Biochemist: The target is an anti-sigma factor antagonist from Streptomyces.

Target sequence: MNDIPREDRPNHLSVEPRVVDGVLVVAVEGEIDHDVKDVLSQALLFDDRAPAPPRIVADLSGVSFMDSSGVNVFVTAHRRVSGAQGWLRIAGAQESVVRLLRLVGIDEIISCHATVQEALNA

Starting minibinder: RRRRFRRRFSRREVRKIRRIARRYVRWLAEGGEPEEMPITPEEFDEPPTPEFMDDLLQAAIEHQ

Modelled complex:
């Protein structure tokens, strides 16, 4: 059993990285806020020594809430990935998160897709 | 003492806050630094700080 805090604790976030055809797919579950922003940031890191440009899909289908901490993480990750000539895409965001992404204009910067499969084929 | 961002904003104030927040997000995405973001003096009495811009972003999100 991992050491992730549970119930009656500050928010926790579960991240499950997986590589699909050279793409890092990061499945995220929980609530994204200040308490867990570093967990999310670290999950979106890539090895900048690798010869291939980074390709990342953030699967937000398990994310029920996000605040400005999440926005800052995604903007920062997008900037870093783009600087390495890669791409970052968002998949499966629930309605509340989609509304937030649209409000602050993330959807104009980071492509958002209904499913992981669509994000992989974009 | 009044906070920098009121907890209750009019619809006009929310629209203004969101417009600035969108410009900030795009500015950061393009490599800009928070304290160098160009915003008009009419919108705020003093230059923005990174903390101020983060508070503004959060206010834009929380009002909907």
């Amino acid at each position: 059993m991992n050491d992730i805090p549970r119930e009656d604790r500050p928010n926790h976030l579960s991240v499950e990285p997986r590589v699909v055809d050279g793409v890092l797919v990061v499945a995220v579950e929980g609530e994204i806020d200040h308490d867990v922003k570093d967990v999310l940031s670290q999950a979106l890191l890539f090895d900048d020594r690798a010869p291939a440009p980074p390709r990342i899909v953030a699967d937000l289908s398990g994310v029920s809430f996000m605040d400005s901490s999440g926005v800052n993480v995604f903007v920062t990750a997008h900037r870093r990935v783009s600087g390495a000539q890669g791409w970052l895409r968002i998949a499966g965001a629930q309605e509340s998160v989609v509304r937030l992404l649209r409000l602050v204009g993330i959807d104009e910067i980071i492509s958002c897709h209904a499913t992981v499969q669509e994000a992989l084929n974009a | 003492r009044r906070r920098r961002f009121r907890r209750r904003f009019s619809r006009r104030e929310v629209r203004k806050i969101r417009r600035i927040a969108r410009r900030y997000v795009r500015w950061l995405a393009e490599g800009g630094e928070p304290e160098e973001m160009p915003i008009t003096p009419e919108e705020f009495d003093e230059p923005p700080t990174p903390e101020f811009m983060d508070d503004l972003l959060q206010a834009a999100i929380e009002h909907q």

All structures and binding effects here are computed estimates, untested by experiment.

The first round changes binder Phe9 to Leu and Ile20 to Val. Does the variant gain or lose affinity?

Structural biologist: Neither Phe9, in a loop, nor Ile20, in helix 1, touches the target consistently. The variant gains predicted affinity and becomes the parent sequence. The new side chains make no lasting contact either, although binder Ile61 now meets target Asp67. The effect may be indirect, and I can't assign it to either mutation.

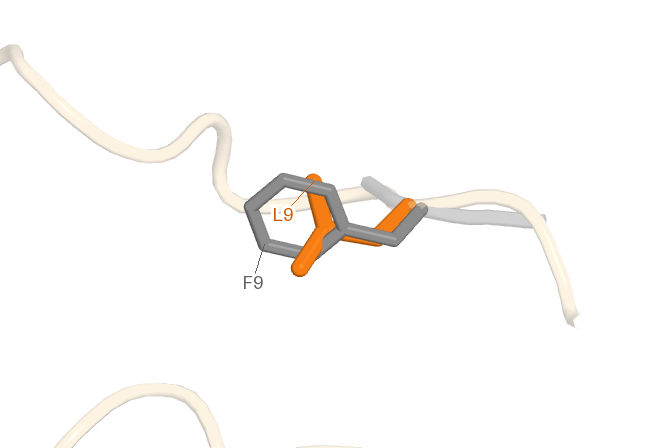
Binder Phe9 to Leu, with the old side chain gray and the new one orange; target residues, blue in the close-ups, are too distant to appear here. Each close-up shows one of several predicted models, with close polar atoms joined by dashes; some don't hold up in repeat predictions, and the text doesn't count them.

Biochemist: Is complex formation favoured or disfavoured by Leu28 to Phe with Leu57 to Lys?

Structural biologist: Binder Leu28, in helix 1, touches target Val75 and makes a backbone hydrogen bond to target Arg79, while Leu57, in helix 2, rests against target Val71. Formation is predicted to be strongly disfavoured. No reliable bound arrangement emerges, perhaps because lysine brings a charge to a nonpolar surface, though the larger ring could also contribute.

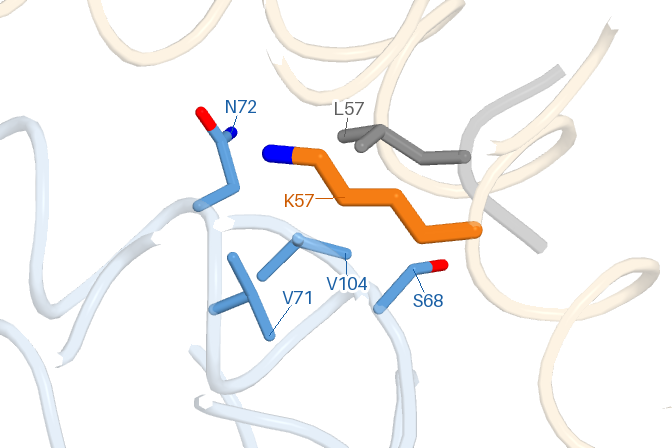
Binder Leu57 to Lys, with target Ser68, Val71, Asn72 and Val104.

Biochemist: What would you expect from Arg22 to Glu with Gly32 to Gln?

Structural biologist: Binder Arg22, in helix 1, hydrogen-bonds to the target backbone at Arg102 and Leu103 and lies against Leu103 and Val104. The binder's loop residue Gly32 makes a backbone hydrogen bond to target Arg79. Expect much weaker binding. The variant can't be placed with confidence. Glutamate cannot donate hydrogen bonds to backbone carbonyls as arginine does, which may be part of the reason.

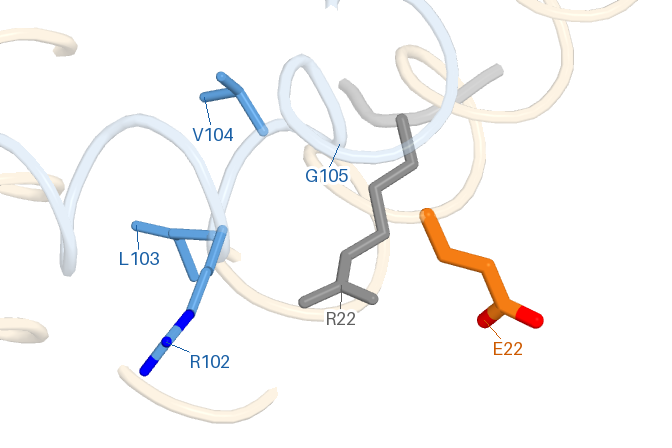
Binder Arg22 to Glu, with target Arg102, Leu103, Val104 and Gly105.

Biochemist: Tighter or looser binding after Leu28 to Val and Ile61 to Gly?

Structural biologist: Binder Leu28 contacts target Val75 and Arg79, and Ile61, in helix 2, sits against target Asp67, Ser68 and Leu100. Much looser, by prediction. Valine keeps leucine's contacts, whereas glycine loses isoleucine's, and binder Asp54 and Leu57 lose contacts too. I suspect the glycine, which removes a nonpolar side chain and tends to destabilize helices.

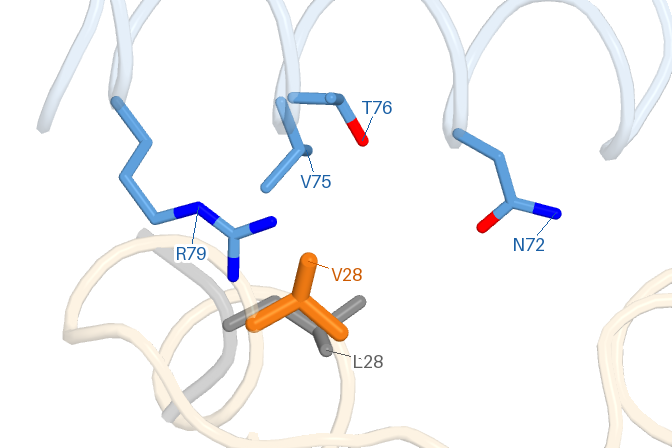
Binder Leu28 to Val, with target Asn72, Val75, Thr76 and Arg79.

Biochemist: Tell me whether Arg22 to Leu with Leu28 to Glu gains or loses affinity.

Structural biologist: Binder Arg22 holds the target backbone at Arg102 and Leu103, and Leu28 covers target Val75. The variant loses a great deal of predicted affinity, and its placement is uncertain. Leucine's side chain can't supply those hydrogen bonds, and glutamate is a poor neighbour for valine, so either could be responsible.

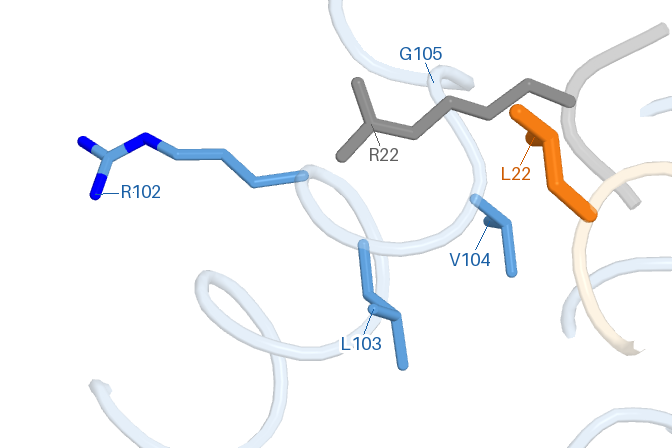
Binder Arg22 to Leu, beside target Arg102, Leu103, Val104 and Gly105.

Biochemist: Do Leu57 to Met and Ile61 to Met favour or disfavour the complex?

Structural biologist: Binder Leu57 touches target Val71, and Ile61 touches target Asp67, Ser68 and Leu100. The modelled complex is heavily disfavoured. Met57 reaches target Ser68, Leu100, Leu103 and Val104, and Met61 reaches target Arg99 and Leu100. But binder Asp54 and Gln58 lose their hydrogen bonds, and Asp54 approaches the similarly charged target Asp67. The flexible methionines may seat helix 2 less well.

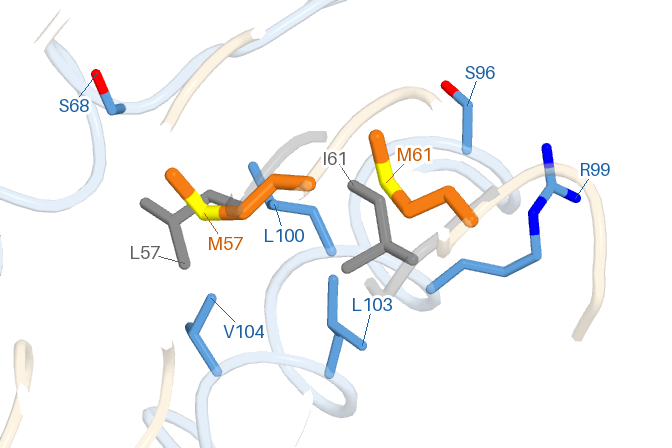
Binder Leu57 to Met and Ile61 to Met, with the old binder overlaid on the new pose, near target Ser68, Arg99, Leu100, Leu103 and Val104.

Biochemist: What should I expect from Lys16 to Arg with Thr40 to Ser?

Structural biologist: Binder Lys16, in helix 1, and Thr40, in a loop, have no persistent target contacts. Expect roughly unchanged binding. These conservative replacements add none, which probably explains it, and the parent sequence stays.

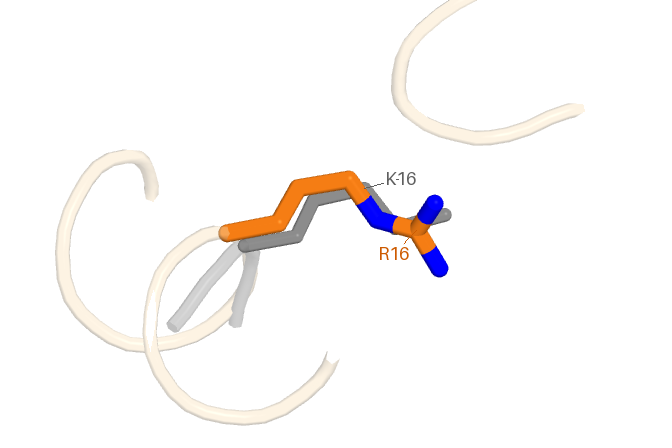
Binder Lys16 to Arg, with no target residue near enough to show.

Biochemist: Tighter or looser with Arg18 to Gly and Ile61 to Ser?

Structural biologist: Binder Arg18, in helix 1, leans on target Leu103, and Ile61 on target Asp67, Ser68 and Leu100. Far looser, as computed. The binder shifts, with Gly18 only grazing target Leu103 and Ser61 meeting target Arg99 through packing and a backbone hydrogen bond. New contacts appear, including a salt bridge from binder Arg1 to target Glu31, but apparently can't replace the packing of the larger side chains.

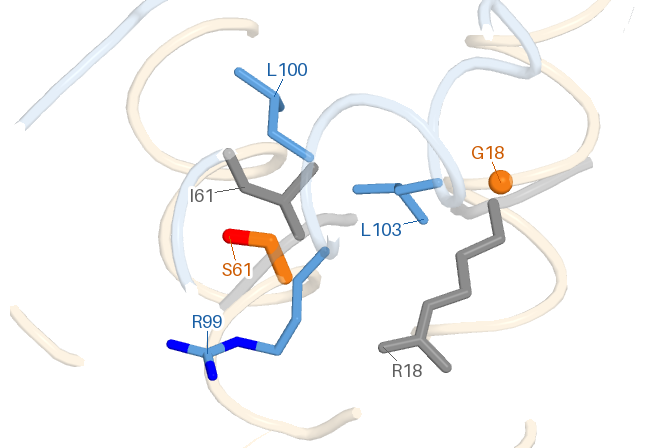
Binder Arg18 to Gly and Ile61 to Ser, with the old binder overlaid on the new pose, near target Arg99, Leu100 and Leu103.

Biochemist: Does Arg18 to Phe with Ile61 to Tyr gain or lose affinity?

Structural biologist: Starting from those same contacts, it loses predicted affinity sharply. Phe18 still touches target Leu103, but Tyr61 keeps only target Leu100, and binder Gln58 loses its hydrogen bonds to target Ser68. Since smaller, longer and aromatic replacements all fare badly, position 61 may need isoleucine's branched shape, although each came with another mutation.

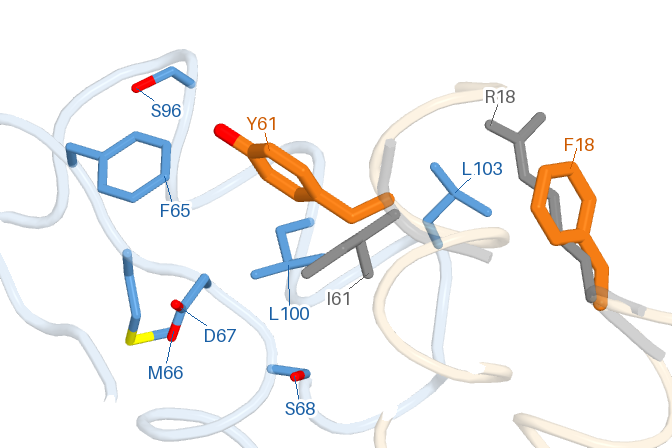
Binder Arg18 to Phe and Ile61 to Tyr, with target residues including Asp67, Ser68, Leu100 and Leu103.

Biochemist: Is complex formation favoured or disfavoured by Arg18 to Gln with Asp54 to Glu?

Structural biologist: Binder Arg18 touches target Leu103, and Asp54, in helix 2, hydrogen-bonds to target Asn72. Formation is predicted to be favoured, and this becomes the parent sequence. Gln18 keeps arginine's contact, while Glu54 bonds to both target Ser68 and Asn72. Binder Leu28 slips off target Val75, and Ile61 off target Asp67. Glutamate's extra reach plausibly helps, but its effect isn't separated from glutamine's.

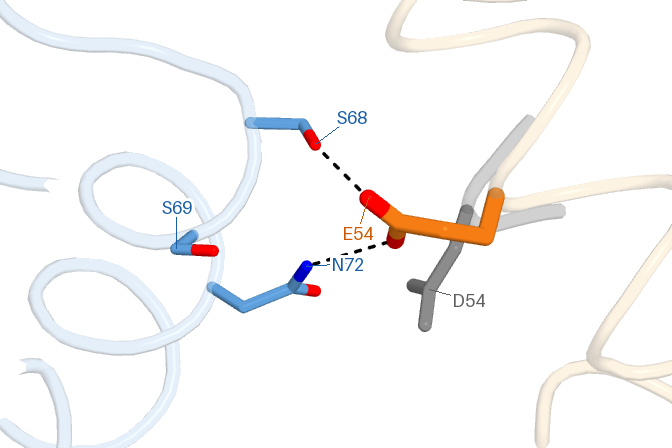
Binder Asp54 to Glu, with target Ser68, Ser69 and Asn72.

Biochemist: What would you expect after Leu57 to Met and Gln58 to Glu?

Structural biologist: In this parent, binder Leu57 touches target Ser68, Val71 and Val104, and its helix neighbour Gln58 hydrogen-bonds to that serine's side chain and backbone. Expect much weaker binding. Those contacts survive, but Glu58 sits near target Asp67, and binder Glu54 loses its bond to target Asn72. Repulsion between negative charges is a likely contributor.

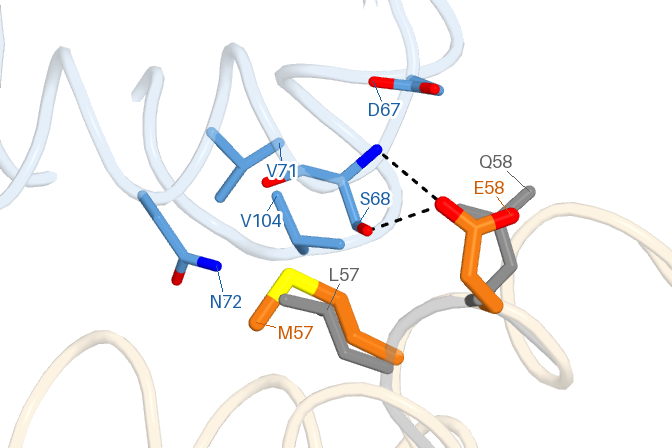
Binder Leu57 to Met and Gln58 to Glu, with target Asp67, Ser68, Val71, Asn72 and Val104.

Biochemist: Tighter or looser after Ala29 to Asp and Gly31 to Asp?

Structural biologist: Binder Ala29, in helix 1, nestles against target Ile109, and Gly31, in the following loop, just brushes target Arg79. The prediction is much looser, with no dependable bound structure. Burying a charge against isoleucine could be costly, as could losing glycine's flexibility in the loop.

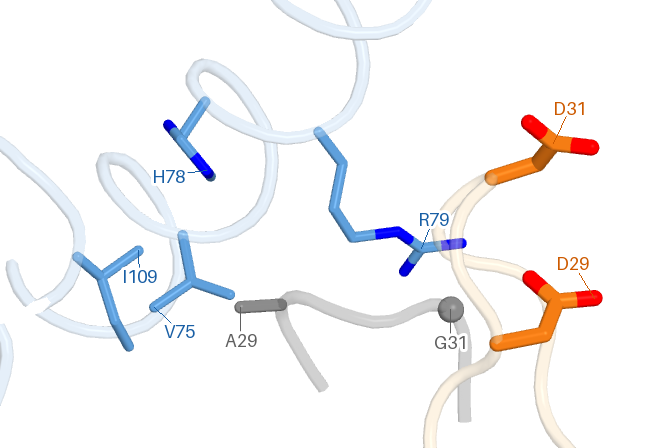
Binder Ala29 to Asp and Gly31 to Asp, overlaid on the parent's pose, with target Val75, His78, Arg79 and Ile109.

Biochemist: Does Lys16 to Arg with Glu35 to Ser gain or lose affinity?

Structural biologist: Binder Lys16 and the loop residue Glu35 lack stable target contacts. Predicted affinity is about the same, so the parent sequence is kept. The replacements don't engage the target either, which is presumably why.

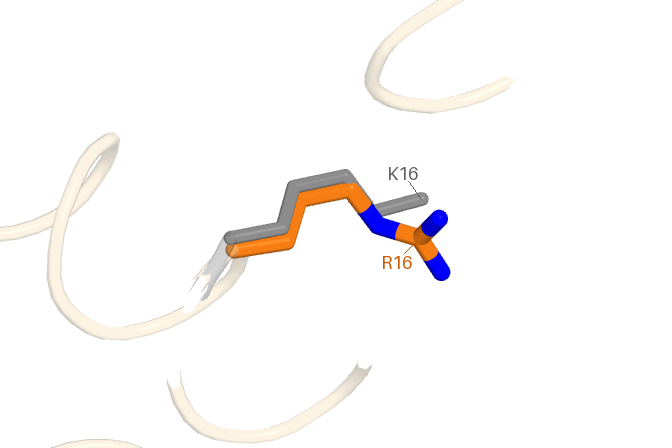
Binder Lys16 to Arg, too far from the target for any of its residues to appear.

Biochemist: Is the complex favoured or disfavoured by Leu28 to Tyr with Ala29 to Met?

Structural biologist: Binder Leu28 makes its backbone hydrogen bond to target Arg79, and Ala29 touches target Ile109. The modelled complex is disfavoured. Tyr28 adds packing against target Val75 and Arg79, and Met29 spreads over target Val75, His78, Ile106, Ile109 and Ile110. Yet binder Gln58 loses its hydrogen bonds to target Ser68, so bulk on helix 1 may unsettle helix 2.

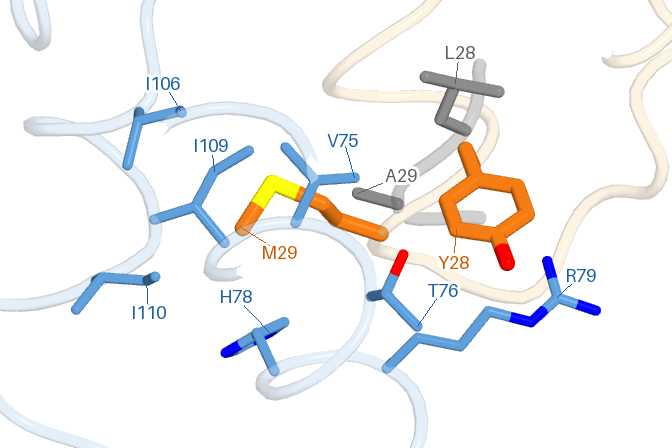
Binder Leu28 to Tyr and Ala29 to Met, with target Val75, His78, Arg79, Ile106, Ile109 and Ile110.

Biochemist: What do you expect from Glu54 to Asp with Gln58 to Glu?

Structural biologist: Both binder residues hydrogen-bond to target Ser68, and Glu54 also to target Asn72. Expect weaker binding. Asp54 reaches only the asparagine, while Glu58 keeps its bonds but again lies near target Asp67. Shorter reach and charge repulsion could both matter.

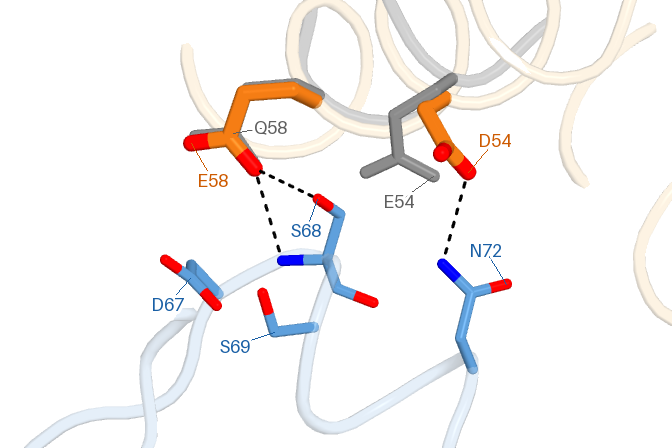
Binder Glu54 to Asp and Gln58 to Glu, with target Asp67, Ser68, Ser69 and Asn72.

Biochemist: Tighter or looser with Gln18 to Leu and Gln58 to Leu?

Structural biologist: Binder Gln18 touches target Leu103, and Gln58 hydrogen-bonds to target Ser68. Much looser, by prediction. Leu18 keeps its contact, but Leu58 scarcely reaches the serine, and binder Glu54 lets go of target Asn72. The missing hydrogen bonds seem the likeliest cause.

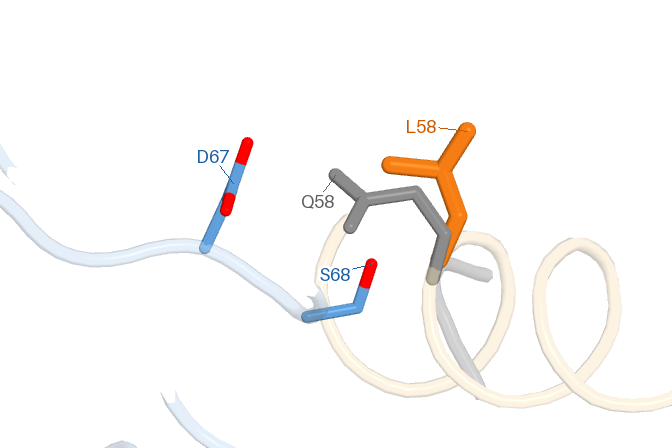
Binder Gln58 to Leu, with target Asp67 and Ser68.

Biochemist: Which design comes out best overall?

Structural biologist: The one carrying Phe9 to Leu, Arg18 to Gln, Ile20 to Val and Asp54 to Glu. It is predicted to bind far better than the starting design, with a confidently modelled interface.

Its sequence: RRRRFRRRLSRREVRKIQRVARRYVRWLAEGGEPEEMPITPEEFDEPPTPEFMEDLLQAAIEHQ

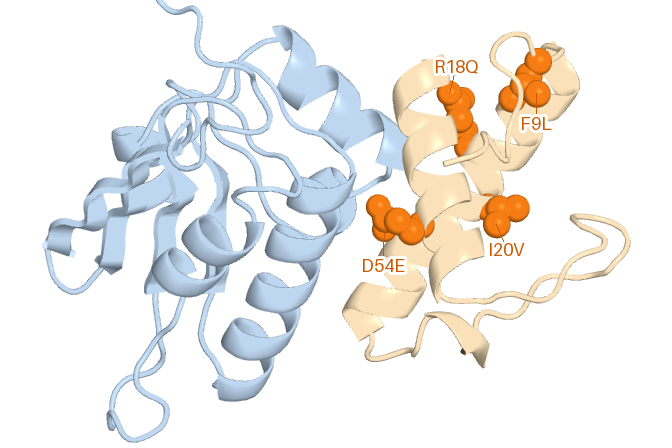
The final complex, with the target pale blue, the binder pale orange and side chains that differ from the start as orange spheres.

Biochemist: So what does this target want from a binder?

Structural biologist: The predictions favour two helices covering a nonpolar patch edged with hydrogen bonds, though paired mutations make each position's preference an inference. On binder helix 1, they favour Gln18 against target Leu103, Val25 against target Val104, and a small Ala29 against target Ile109. Binder Arg22 bonds to the target backbone and joins Arg26 in salt bridges to target Glu108, while Leu28 offers its backbone to target Arg79.

On binder helix 2, they favour Glu54 spanning target Ser68 and Asn72, and a neutral, polar Gln58 bonding to that serine. Branched, nonpolar Leu57 and Ile61 together cover target Val71, Leu100 and Val104, and Gln64, just beyond the helix, meets target Leu103.

They argue against replacing binder Arg22 or Ile61, putting charges at positions 28, 29 or 57, placing an acid at 58 beside target Asp67, or adding bulk at the expense of the hydrogen bonds to target Ser68.